A binding site that mixes charged side chains with aromatic rings and prolines poses two chemical problems at once. Nonpolar surface has to be covered closely, while any charge that loses its surrounding water needs a new partner. The site here belongs to the ADP-ribose pyrophosphatase YjhB, a NUDIX-family protein from Sediminihabitans luteus, and the binder is a nanobody.

Target sequence: MAGRDATVHRRGRVHEHHAPGWLPAGSRADVVRDPGGDVPSPTCLVRLLLERDGEVFCVPREDGATRLDLPTRVVGALDPQVVADALAREVVGHGARPELLGYVRNVVTTPDAGYPWPAPLAHFTVWAVRGVPAVAGTWVPVHDLRERHWWPLVGTV

Starting nanobody: QVQLQESGGGLVQAGGSLRLSCAASGSIFDLIAMGWYRQAPGKQRELVAHSIVGWRTDYADSVKGRFTISRDNAKNTVYLQMNSLKPEDTAVYYCNALFVGGDPGVISYWGQGTQVTVSS

Every structure and every change in binding described here comes from prediction, not from experiment. Residues are numbered sequentially along each chain, with no antibody numbering scheme, and all mutations are in the binder.

At the start, binder I32, I52, W55 and L98 gather around the target's P116–W117–P118 loop. In CDR1, D30 forms a salt bridge with target R61. In CDR3, V100 meets target L45, and D103 and P104 lie by target H149.

Trial 1 makes F29Y+I32V, and predicted binding is improved. F29 only grazes target V74, whereas Y29 rests against target R73 and forms a hydrogen bond with V74, backbone to backbone. That bond does not use the new hydroxyl, so the loop may simply sit better. The smaller V32 keeps isoleucine's contacts with target P116 and W117. Both mutations are carried forward, their separate shares unknown.

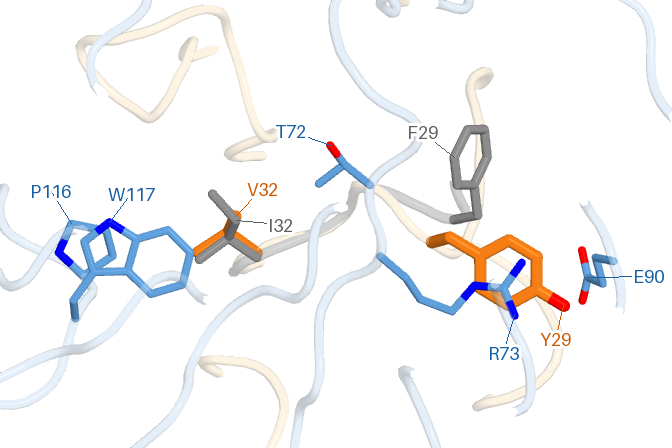
F29Y and I32V near target R73, P116 and W117, with old side chains gray, new ones orange and target residues blue. Throughout, dashed lines are the polar contacts of just the one model drawn; only those that persist from model to model count as bonds in the text.

With D30T+V100I in trial 2, predicted binding is sharply reduced, and the binder cannot be placed reliably. D30 now lies near the like-charged target E62, so removing its charge might seem helpful, while V100 touches target L45. Isoleucine could crowd that spot, but there is no dependable structure to show it.

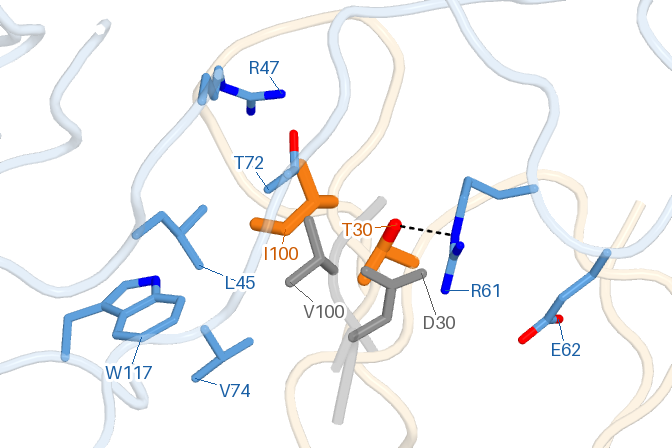
D30T and V100I, shown with target L45, R61 and E62.

Trial 3, Y29W+G54L, reduces predicted binding. W29 still leans on target R73, but the backbone bond to V74 disappears, perhaps because the larger ring displaces the loop. L54 makes fuller contact with target G76 than glycine does, without rescuing the pair.

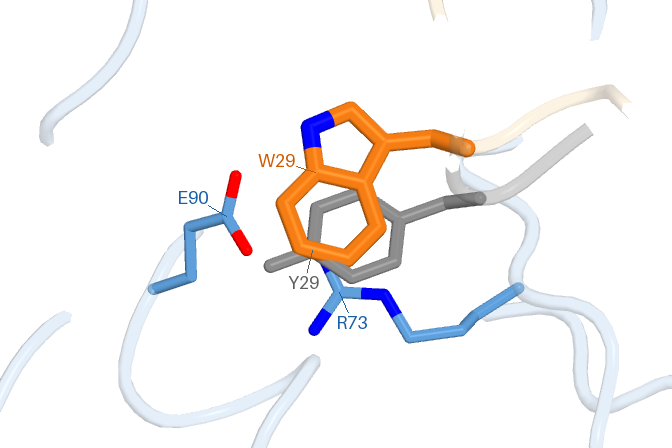
Y29W beside target R73 and E90.

In trial 4, S27N+V106Q greatly reduces predicted binding, leaving no trustworthy model of the complex. S27 uses its backbone to hydrogen-bond with target E62, and V106 lies against target W117. A polar glutamine may cover that ring less well than valine, though the asparagine could also be responsible.

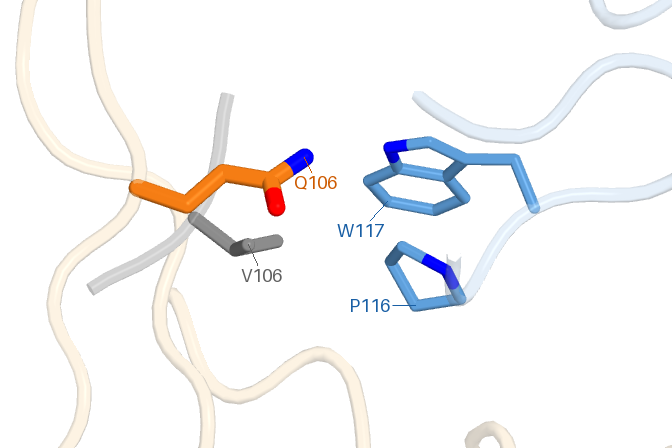
V106Q beside target P116 and W117.

Predicted binding is also much reduced by S27T+I107W in trial 5, and the binder's position becomes uncertain. Threonine adds a branch next to the backbone that bonds to target E62, and tryptophan adds bulk where I107 meets target D63. Either could disturb the fit against this acidic loop.

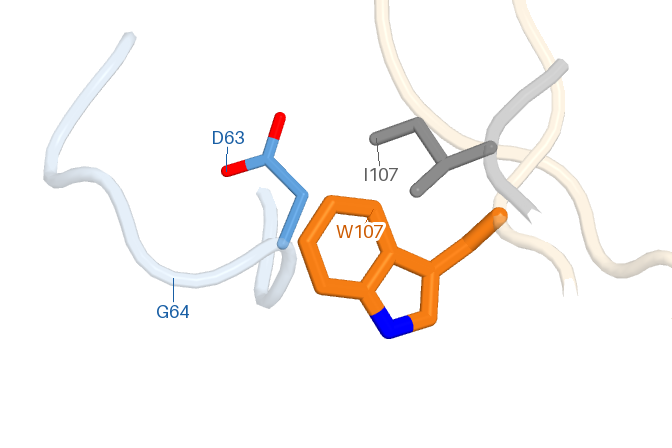
I107W beside target D63 and G64.

Trial 6 introduces W55F+P104W, and predicted binding is reduced. F55 keeps target P118 but trades P42 for C44. P104 sits against target W22, whereas W104 only brushes W22 and H149. A larger side chain does not necessarily make more contact.

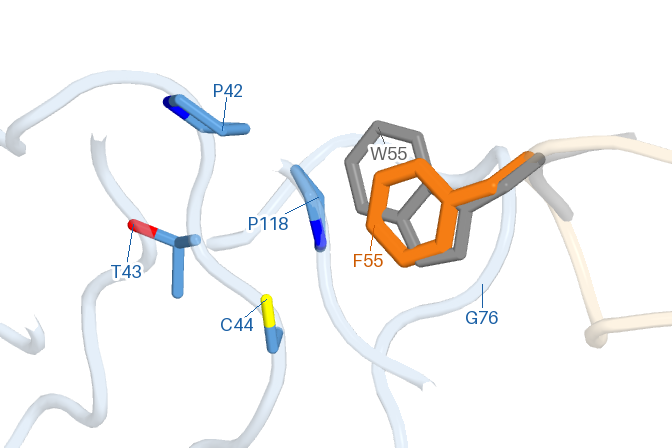
W55F among target P42, C44 and P118.

D103N+P104D, in trial 7, leaves predicted binding essentially unchanged. N103 removes a negative charge near target D69 and hydrogen-bonds to target W22 and H149. D104 gives up proline's contact with W22, but forms a salt bridge with target R47 and hydrogen bonds to H149 and, through the backbone, W117. The cost of stripping water from these groups may offset the new bonds. The trial 1 design remains the best so far.

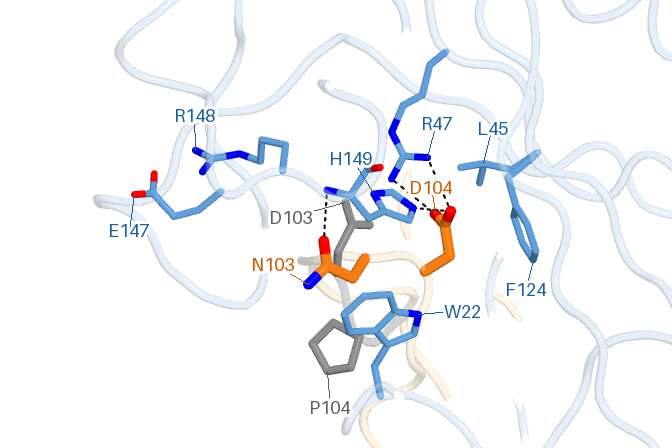
D103N and P104D among target W22, R47, F124 and H149.

Trial 8 adds two methyl groups through G54A+G101A, and predicted binding is reduced. A54 fits against target G76 and A77, while A101, like glycine, hardly reaches target R61. Binder V106 loses target W117. Both substitutions tried at 54 add contact yet belong to poorer designs, so glycine's backbone freedom may matter, although neither is tested alone.

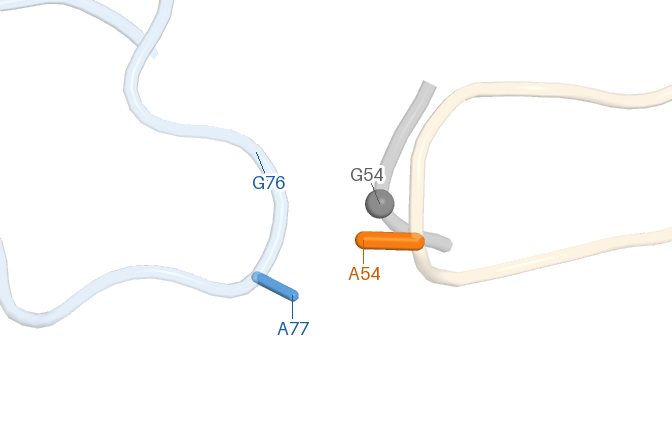
G54A beside target G76 and A77.

For G26R+R56G in trial 9, predicted binding is heavily reduced, with no convincing placement of the binder. G26 has only marginal contact with target E62, as does R56 with target Y115. An arginine near a glutamate looks attractive, but exchanging glycines can also alter loop shape. The contacts do not explain the loss.

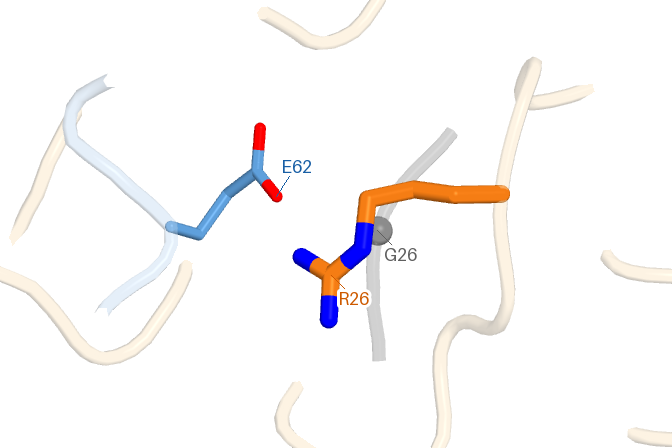
G26R near target E62.

Trial 10 tests S27E+D30F, which reduces predicted binding severely and yields no dependable complex. E27 would bring a negative charge toward target E62, and F30 would put a nonpolar ring beside that same glutamate. Both are plausible liabilities.

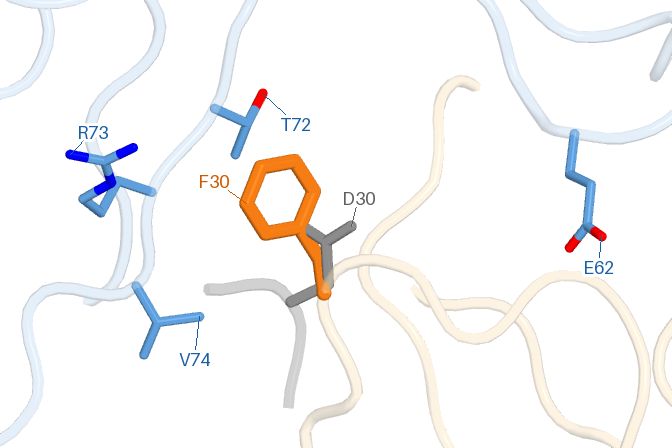
D30F with target E62, T72, R73 and V74.

In trial 11, L31Y+G101N likewise leaves predicted binding far lower and the binding arrangement unresolved. L31 scarcely meets target V74, and G101 scarcely meets target R61. Such light contacts explain little, and these residues may matter more for shaping their own loops.

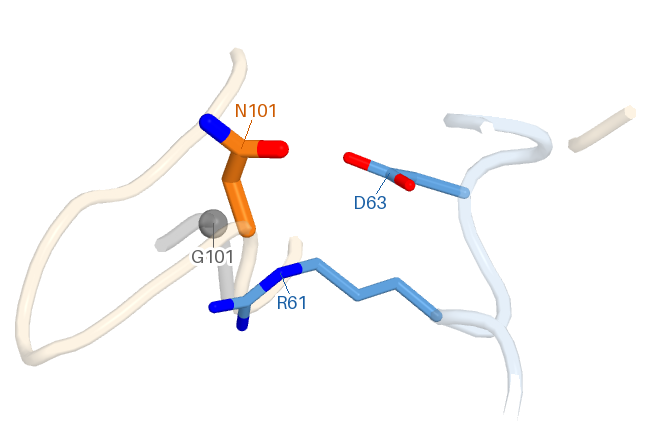
G101N near target R61 and D63.

Trial 12 makes I52Y+G102D, and predicted binding is greatly improved. Y52 takes over isoleucine's contact with target P116. G102 only skims target R61 and D63, but D102 forms a salt bridge with target R67. Binder W55 also gains target W117 while releasing P42. The new charge pair is an appealing explanation, though a tyrosine ring against proline may contribute too. Both mutations join the best design so far.

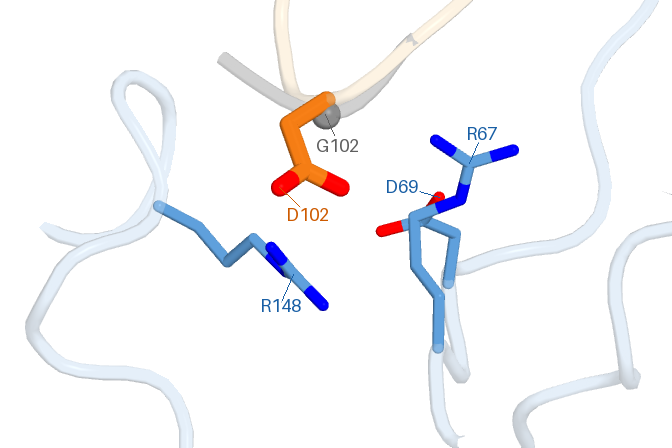
G102D with target R67, D69 and R148.

F99L+D103R follows in trial 13, and predicted binding is drastically reduced, with no credible complex. F99 has no consistent target contact, but D103 by now forms a salt bridge with target R47 and hydrogen bonds to the backbone of H149 and W150. Reversing its charge would replace attraction to R47 with repulsion, a likely contributor to the loss.

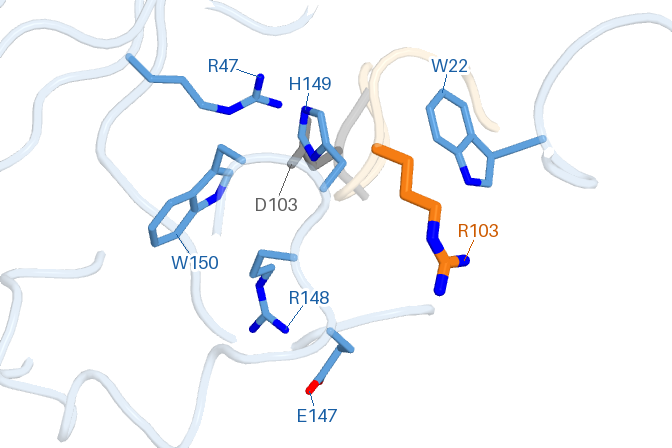
D103R among target R47, H149 and W150.

With D30H+P104D in trial 14, predicted binding is improved. The binder settles into a somewhat different position. D30 has little contact at this stage, whereas H30 hydrogen-bonds to target R61, D63 and the backbone of T72. Histidine can both donate and accept hydrogen bonds, which suits such mixed surroundings. D104 hydrogen-bonds to target H149 and takes over the R47 salt bridge from binder D103, which now pairs with target R67.

P104D also appears in trial 7 without a net gain, but with a different partner and background, so neither mutation can claim this result alone. Both are kept.

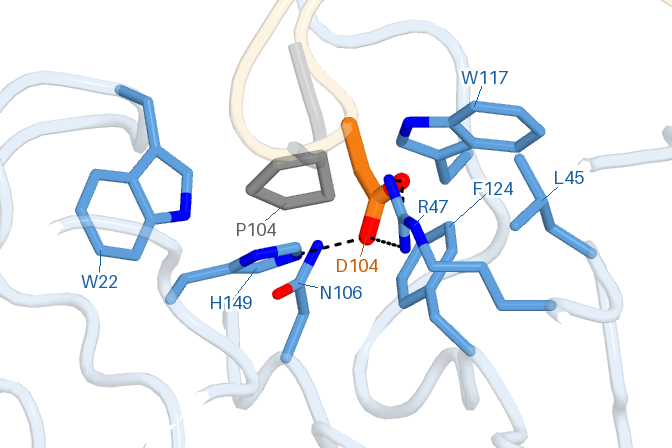
P104D among target R47, W117, F124 and H149.

Trial 15 makes the conservative changes Y52F+I107L, and predicted binding is strongly reduced. F52 has no lasting contact where Y52 meets target P116, and L107 leaves target G64 to graze R61 and E62. The binder moves, and its V2, S27 and Y29 lose contacts with target D63 or R73. Since isoleucine at 52 also reaches P116, that contact does not require a hydroxyl, and the displacement could begin at either position.

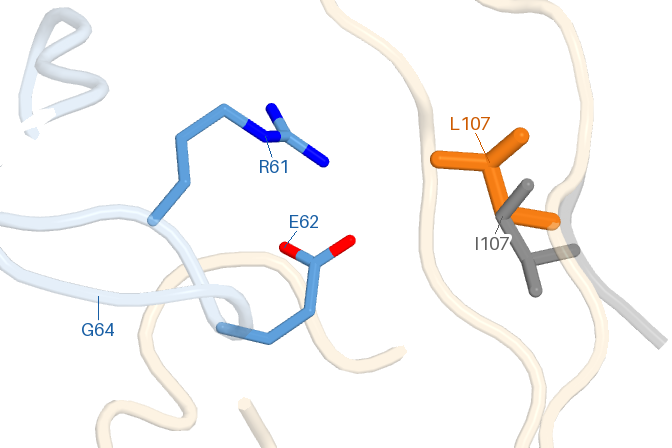
I107L near target R61, E62 and G64.

In trial 16, F99Y+D102W reduces predicted binding by a wide margin. D102 has a salt bridge to target R67 and hydrogen bonds to T66. W102 loses these and lies against target R61, D69 and R148 instead. Y99 slides from target D63 to E62, and binder S27 and H30 lose their bonds to D63 as the nanobody shifts. The loss fits an anchoring role for D102, without isolating it.

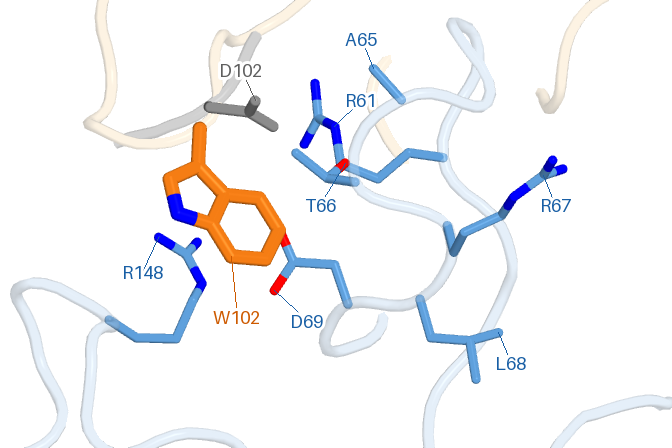
D102W among target R61, T66, R67, D69 and R148.

The best design overall is that of trial 14, carrying F29Y+D30H+I32V+I52Y+G102D+P104D. Its interface is modelled with confidence, and its predicted binding is greatly improved over the start.

Final nanobody: QVQLQESGGGLVQAGGSLRLSCAASGSIYHLVAMGWYRQAPGKQRELVAHSYVGWRTDYADSVKGRFTISRDNAKNTVYLQMNSLKPEDTAVYYCNALFVGDDDGVISYWGQGTQVTVSS

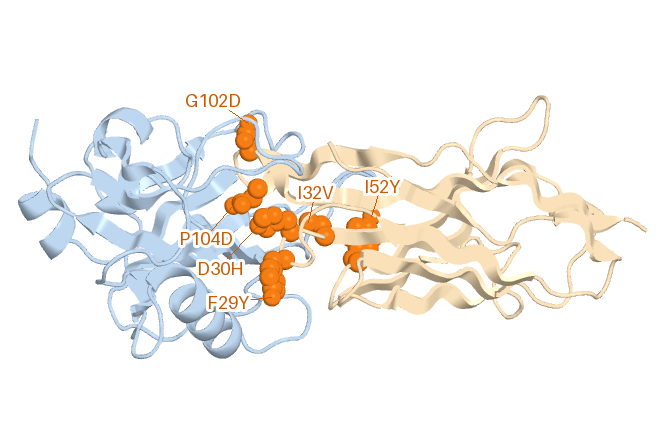
The whole final complex, with the target pale blue, the binder pale orange and side chains that differ from the start as orange spheres.

For this target, the predictions favor an acidic CDR3 tip, with binder D102 and D103 facing target R67, and D104 facing R47 and H149. They favor aromatic and compact nonpolar side chains on the target's P116–P118 loop, supplied by binder V32, Y52, W55, V100 and V106. In CDR1, they favor Y29 along target R73 and V74, and a versatile hydrogen-bonding residue such as H30 between target R61 and D63. That aspartate also meets binder S27 and F99, with I107 against the neighbouring target G64.

The predictions weigh against a positive charge at binder position 103, tryptophan at 29, 102, 104 or 107, and replacing S27 or the glycines at 26, 54 and 101. Because every trial changes two residues, these cautions apply most firmly to the pairs tried. The favored pattern is matched charges and closely fitted nonpolar surface, with loops left free to keep their backbone hydrogen bonds.